Designing a minibinder for MoxX

The target is the response regulatory domain of MoxX, a methanol utilization control regulatory protein from Paracoccus denitrificans.

Target sequence: QILIVDDHPVVAEGWGRIIRTKTACEIASAPSASEGWRAWRQARPDLMVVDLSIGRNKIAGIRLIERLRRVDPDLPILVFTMHRSPVLARRALMFGANGIINKDSPPAEICAAFTEVA

Starting binder: MSEYEELLLYIARQKRLPTASPAFLRDLRSIERRFRAANRERGGRLTWRTVWGFVRQVTPAINKARRARKRARQ

Predicted structure:
């Protein structure tokens, strides 16, 4: 199971379609960091996809990553972002994300990032 | 704290993990050596792009080590 944390439902749907080209996984979504945390506790997904742009507050996504990593050192966490900020990308990786991909990336690059992180 | 020092501390923390394998430590030491050399060559004035380049080397090493631990538990 894959849990996508993104407050843009159309984006989450598009991600699900791309990821399903590589795996027959169940895909769930959560519209906020707090909903993402609760969904993780209930379902314990095999991979998290976290959008750093949740609610325009980039700290919320990074805090979620840090919180998840604190309780599960091996959970694969992929960050999906609209921003090309190396500072944000570096911080996300150093707080526990396993990879980062820009939302505008070609589907092949998105699938490659999923494979590298999973 | 500078971005140089921050990445060095991050690498040091990774090297101290009780699960750090010899292969992981070798990878990290190689990255750290090159990072320190780059800092010296630039007079202590590394650009964010240079630091980002080294972060992009550390992350795959960590992911590889995590996957290896997962396989060993099976």
């Amino acid at each position: 199971q894959i849990l996508i944390v993104d407050d843009h439902p159309v984006v989450a749907e598009g991600w699900g379609r791309i990821i399903r080209t590589k795996t027959a996984c169940e895909i769930a979504s959560a519209p906020s960091a707090s909903e993402g945390w609760r969904a993780w506790r209930q379902a314990r997904p095999d991979l998290m996809v976290v959008d750093l742009s949740i609610g325009r507050n980039k700290i919320a996504g990074i805090r979620l990553i840090e919180r998840l990593r604190r309780v599960d050192p091996d959970l694969p966490i992929l960050v999906f972002t609209m921003h090309r900020s190396p500072v944000l990308a570096r911080r996300a990786l150093m707080f526990g994300a396993n990879g980062i991909i820009n939302k505008d990336s070609p589907p092949a690059e998105i699938c490659a990032a999923f494979t590298e992180v999973a | 704290m500078s971005e140089y020092e921050e990445l060095l501390l991050y690498i040091a923390r990774q090297k101290r993990l009780p699960t750090a394998s010899p292969a992981f430590l070798r990878d990290l030491r190689s990255i750290e050596r090159r990072f320190r050399a780059a800092n010296r060559e630039r007079g202590g004035r590394l650009t964010w792009r240079t630091v980002w380049g080294f972060v992009r080397q550390v992350t795959p090493a960590i992911n590889k080590a995590r996957r290896a631990r997962k396989r060993a538990r099976q």

All structures and outcomes here are model-based predictions, and none has been tested experimentally.

Candidate 1. Problem: Should we keep R73P, cut it, or be indifferent? Solution: Cut it; predicted binding is worse than for the parent, meaning the best design so far, here the starting binder. Proline removes a positive charge and restricts the backbone in the binder's C-terminal loop. Neither design can be placed reliably on MoxX, so contacts cannot explain the loss.

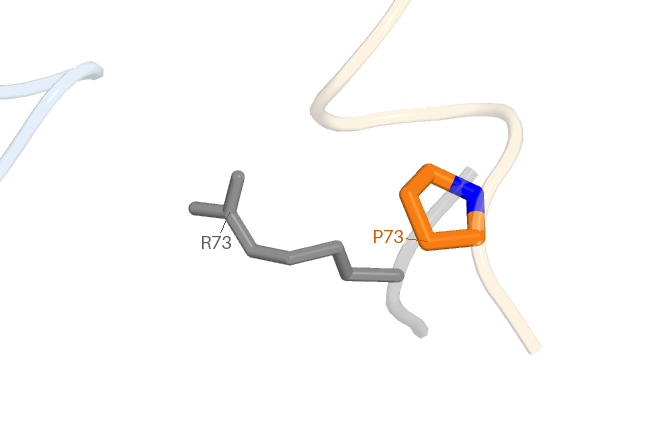
R73P, with the old binder laid onto the new pose, the old side chain gray and the new one orange; target residues, blue in close-ups, are too distant to appear. In every panel, a dashed line is a polar contact in that particular model; a bond that most other predictions lack is treated as absent in the text.

Candidate 2. Problem: Which direction does predicted binding move with N63S? Solution: Downward. Serine keeps this spot in the binder's third helix polar but shortens its reach. The binding geometry is uncertain before and after, so no particular hydrogen bond can be blamed.

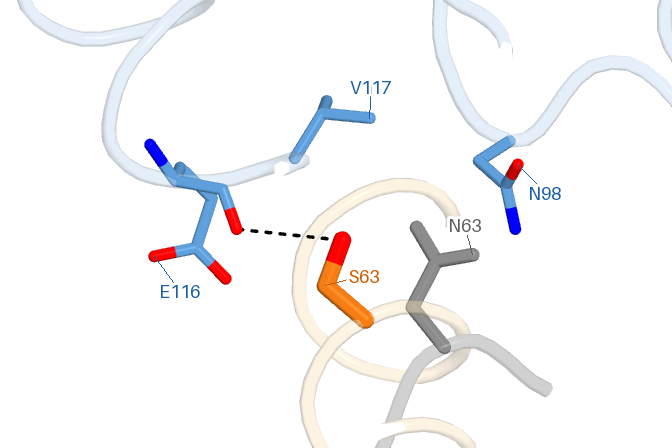
N63S with target residues Asn98, Glu116 and Val117.

Candidate 3. Problem: Which way does the computed affinity for MoxX move with W52M? Solution: Down. A flexible methionine replaces a broad aromatic ring in the third helix. Neither version settles into a trustworthy pose, which leaves the cause open.

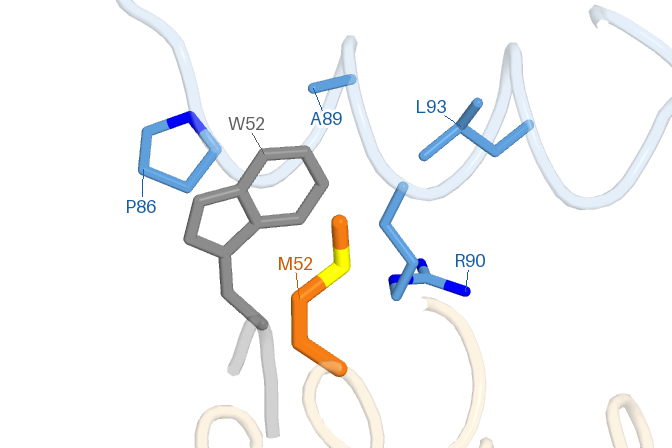
W52M with target residues Pro86, Ala89, Arg90 and Leu93.

Candidate 4. Problem: Hypothetically, would T59V make this design worse at binding or better? Solution: Worse, the prediction says. Valine keeps threonine's branched shape in the third helix but trades its hydroxyl for a methyl group. The hydroxyl may be useful, though there are no dependable contacts to confirm it.

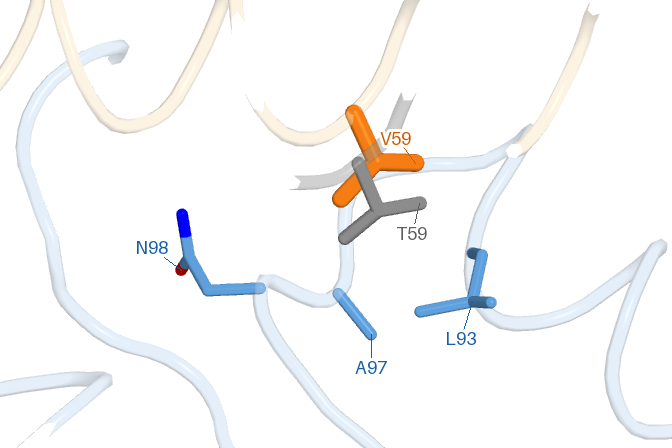
T59V with the target's Leu93, Ala97 and Asn98.

Candidate 5. Problem: Does R66H bring about stronger predicted binding than the parent's? Solution: No, it weakens. Histidine is shorter than the third-helix arginine it replaces, and mostly uncharged at neutral pH. With the complex unresolved, either difference could be responsible.

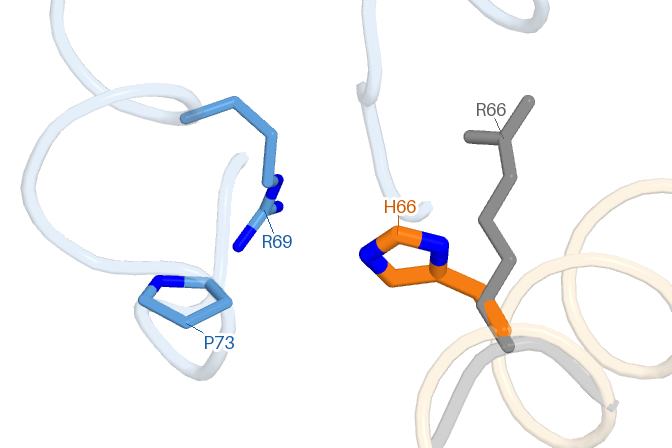
R66H, with the old binder laid onto the new pose, beside the target's Arg69 and Pro73.

Candidate 6. Problem: How does the variant with Y10F and R67S stack up against the parent? Solution: Behind it on predicted binding. The binder's first helix loses a hydroxyl, and its third loses a long, positive side chain. The placement stays uncertain, and the two effects cannot be separated.

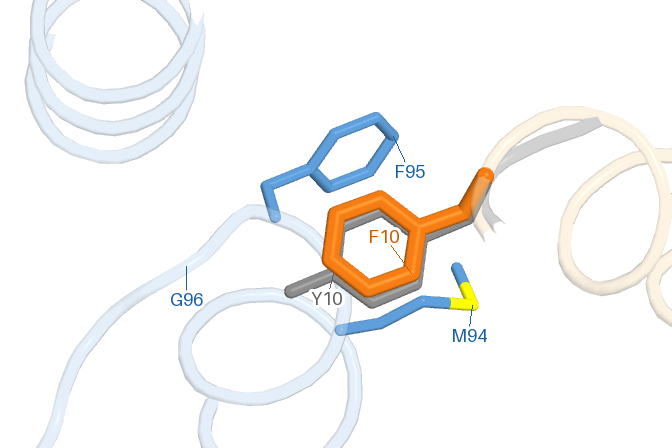
Y10F, with the old binder laid onto the new pose, beside the target's Met94, Phe95 and Gly96.

Candidate 7. Problem: What is the call on R67M: keep, cut, or indifferent? Solution: Cut; modelled binding worsens. Methionine preserves much of arginine's length but none of its charge. Both candidates lacking the binder's Arg67 fall behind, which suggests the charge helps, although neither has a reliable pose.

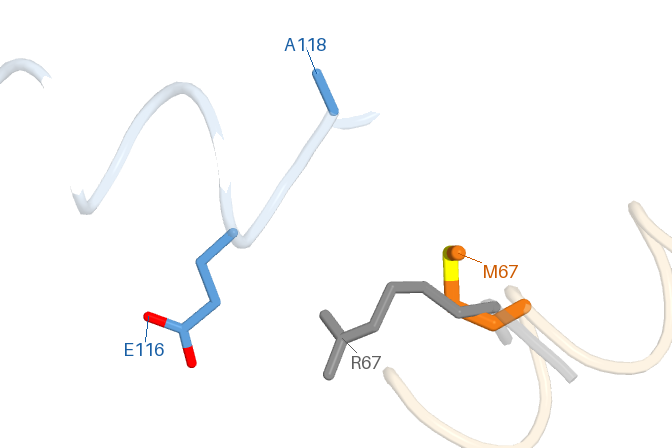
R67M with target residues Glu116 and Ala118.

Candidate 8. Problem: Which direction does predicted binding move with V55Y and N63Y together? Solution: Downward, so the starting binder remains the parent. Two bulky rings on the third helix may be hard to accommodate, but without a credible complex, neither can be singled out.

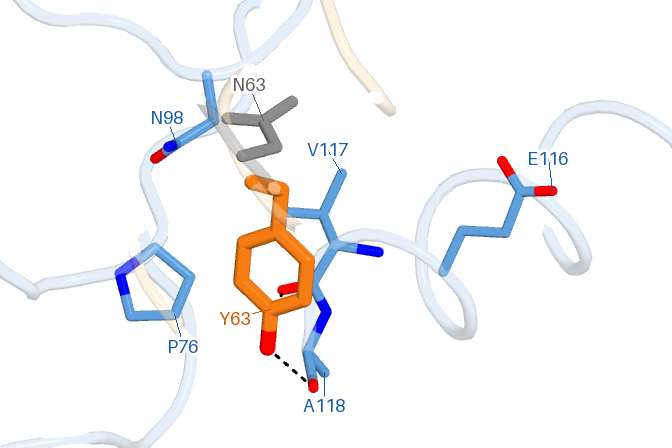
N63Y with target residues including Pro76, Asn98 and Glu116.

Candidate 9. Problem: Where does the computed affinity go with W48S? Solution: Upward, and this becomes the parent. A small, polar serine replaces tryptophan in the binder's third helix. Ser48 has no persistent contact with MoxX, so the gain may come from removing a ring that hinders docking. The binder now has a definable pose, with its third helix against the target.

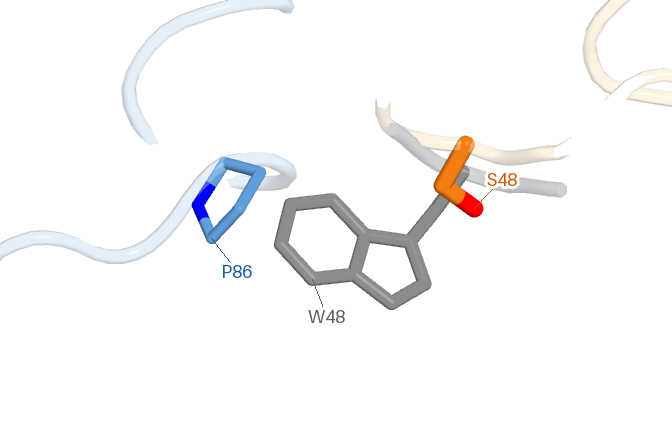
W48S with the target's Pro86.

Candidate 10. Problem: Would R69L plus R73K make the binder worse or better? Solution: Far worse in predicted binding. In the parent, Arg69 on the third helix and Arg73 in the following loop both form salt bridges with the target's Asp74. Leucine cannot pair with that acid, while lysine keeps the charge but changes its geometry. The pose becomes unreliable, plausibly because this anchor weakens, though the pair does not reveal each substitution's share.

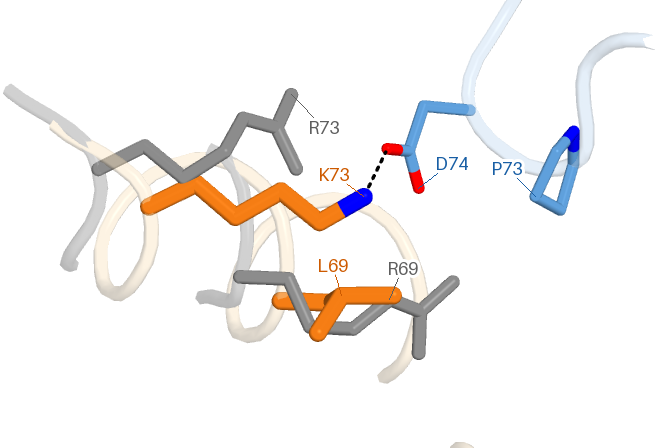
R69L and R73K with the target's Pro73 and Asp74.

Candidate 11. Problem: Does R66K give stronger binding than the parent's? Solution: No, predicted binding weakens sharply. The binder's Arg66 rests against the target loop residues Asp74 and Pro76 and hydrogen-bonds to the target backbone at Val117. With lysine, the binder has no dependable placement. Charge alone appears insufficient here: arginine's flat guanidinium group probably supplies packing and hydrogen bonding that lysine cannot match.

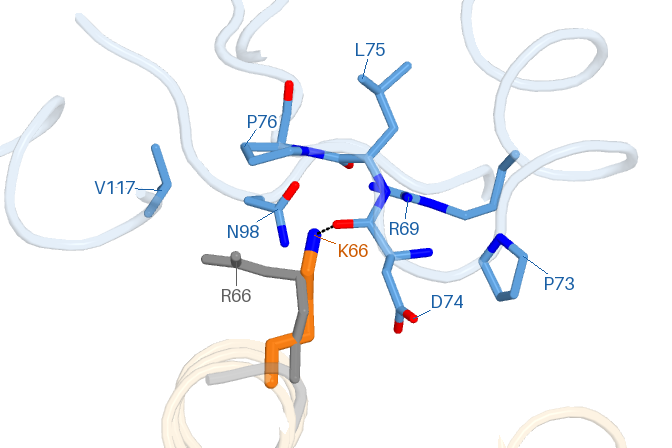
R66K with target residues including Asp74, Pro76 and Val117.

Candidate 12. Problem: How does the R69Y variant compare with the parent? Solution: Far behind on modelled binding. Neutral tyrosine cannot reproduce the salt bridge to the target's Asp74, and the pose again becomes uncertain. This substitution isolates binder position 69, and suggests that losing its arginine could also account for the drop in candidate 10.

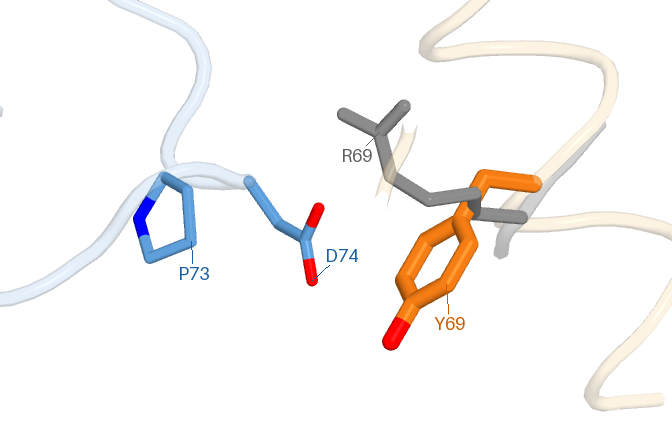
R69Y with the target's Pro73 and Asp74.

Candidate 13. Problem: Keep, cut, or indifferent on W52L? Solution: Keep; predicted binding improves greatly, making this the parent. The binder's Trp52 lies against Ala89, Arg90 and Leu93 on a helical stretch of the target. Leu52 keeps Ala89 and Arg90 but exchanges Leu93 for Pro86. Elsewhere, the binder's Tyr10 loses its hydrogen bond to the backbone of target Leu93. A compact, branched side chain seems to fit well enough to outweigh that loss. Shrinking is not the whole story, since unbranched methionine does not help in candidate 3, although that binder still carries Trp48.

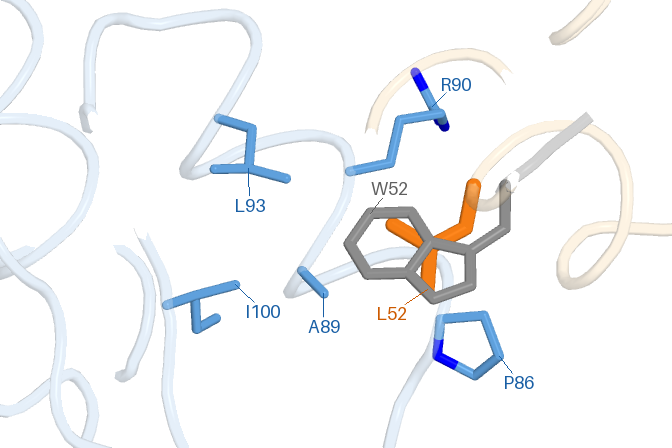
W52L with target residues including Pro86, Ala89, Arg90 and Leu93.

Candidate 14. Problem: Which direction does predicted binding move with V55M and P60A? Solution: Upward, and both pass into the new parent. On the third helix, Met55 meets the same target residues as valine: Arg90, Leu93 and Met94. Ala60, like proline before it, only grazes the target's Glu116. Meanwhile, binder Ser48 gains contact with target Pro86, and binder Thr59 with target Leu93. Removing proline may let the helix sit more evenly, or the longer side chain may fit better; neither substitution can take sole credit.

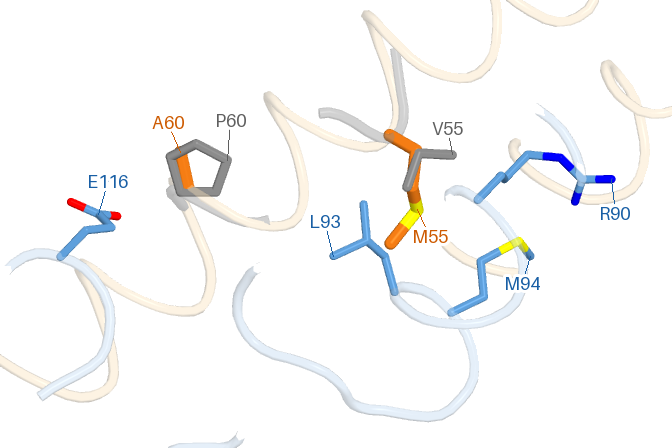
V55M and P60A with the target's Arg90, Leu93, Met94 and Glu116.

Candidate 15. Problem: Which way does the expected affinity move with M55Q? Solution: It stays about put, and the parent keeps Met55. Glutamine is similar in length but polar, and it nestles against the same Arg90, Leu93 and Met94 of the target. This position apparently does not require a strictly hydrophobic side chain.

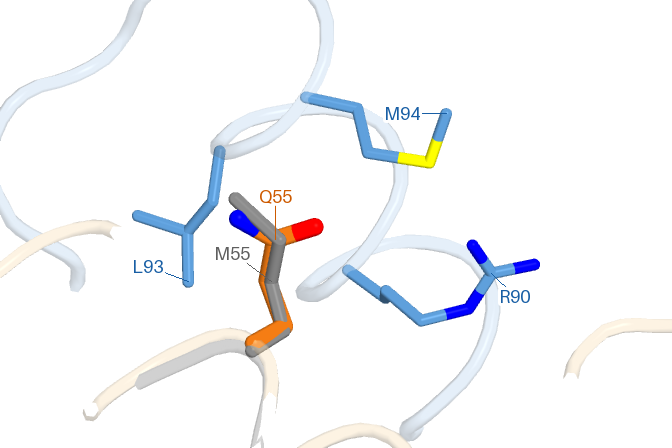
M55Q with the target's Arg90, Leu93 and Met94.

Candidate 16. Problem: Hypothetically, would L52V make binding worse or better? Solution: Neither; the prediction is roughly level, so Leu52 stays. Valine maintains the contacts with the target's Pro86, Ala89 and Arg90, supporting the idea that this patch suits a compact, branched hydrophobic residue.

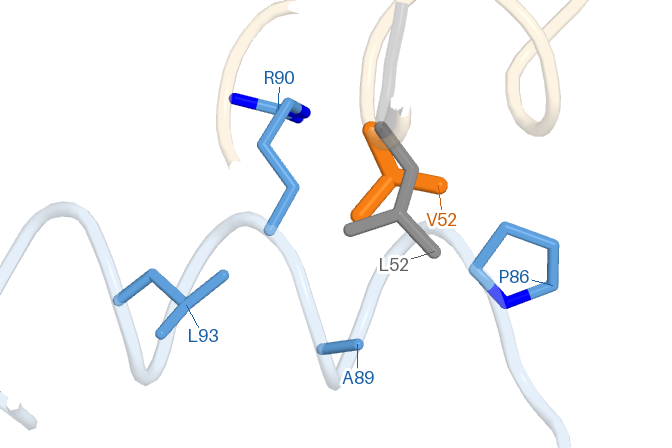
L52V with the target's Pro86, Ala89, Arg90 and Leu93.

The best design overall is candidate 14, carrying W48S, W52L, V55M and P60A. It is predicted to bind far better than the starting binder, with a confidently modelled interface.

Final binder: MSEYEELLLYIARQKRLPTASPAFLRDLRSIERRFRAANRERGGRLTSRTVLGFMRQVTAAINKARRARKRARQ

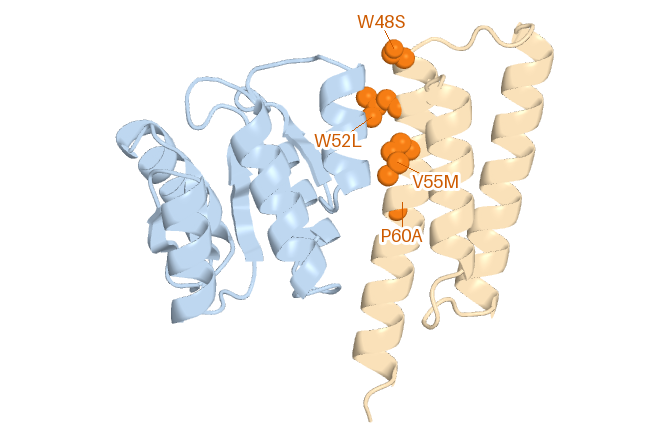
The final complex, with the target pale blue, the binder pale orange and the side chains that differ from the start as orange spheres.

So what does MoxX want from a binder? The predictions favor a helix laid against the target's helical surface from Pro86 to Met94. On the binder, that means a small residue such as serine at 48, leucine or valine at 52, and methionine or glutamine at 55, alongside alanine at 60. Thr59 extends the packing to the target's Leu93 and Asn98. From the binder's first helix, Tyr10 leans on target Met94, while the acidic Glu3 and Glu6 form salt bridges with target Arg90.

Farther along, the favored contacts turn polar. The binder's Asn63 hydrogen-bonds to the target's Asn98 and Glu116, and binder Arg67 engages both the charge and the backbone of that glutamate. Binder Arg66 lies against target Asp74 and bonds to the backbone of target Val117, while binder Arg69 pairs with the charge of Asp74.

The predictions argue against tryptophan at binder positions 48 and 52, and against replacing Arg66 or Arg69, even with lysine in the case of Arg66. They also favor keeping Thr59, Asn63 and Arg67, though the substitutions behind that advice come from designs with uncertain poses.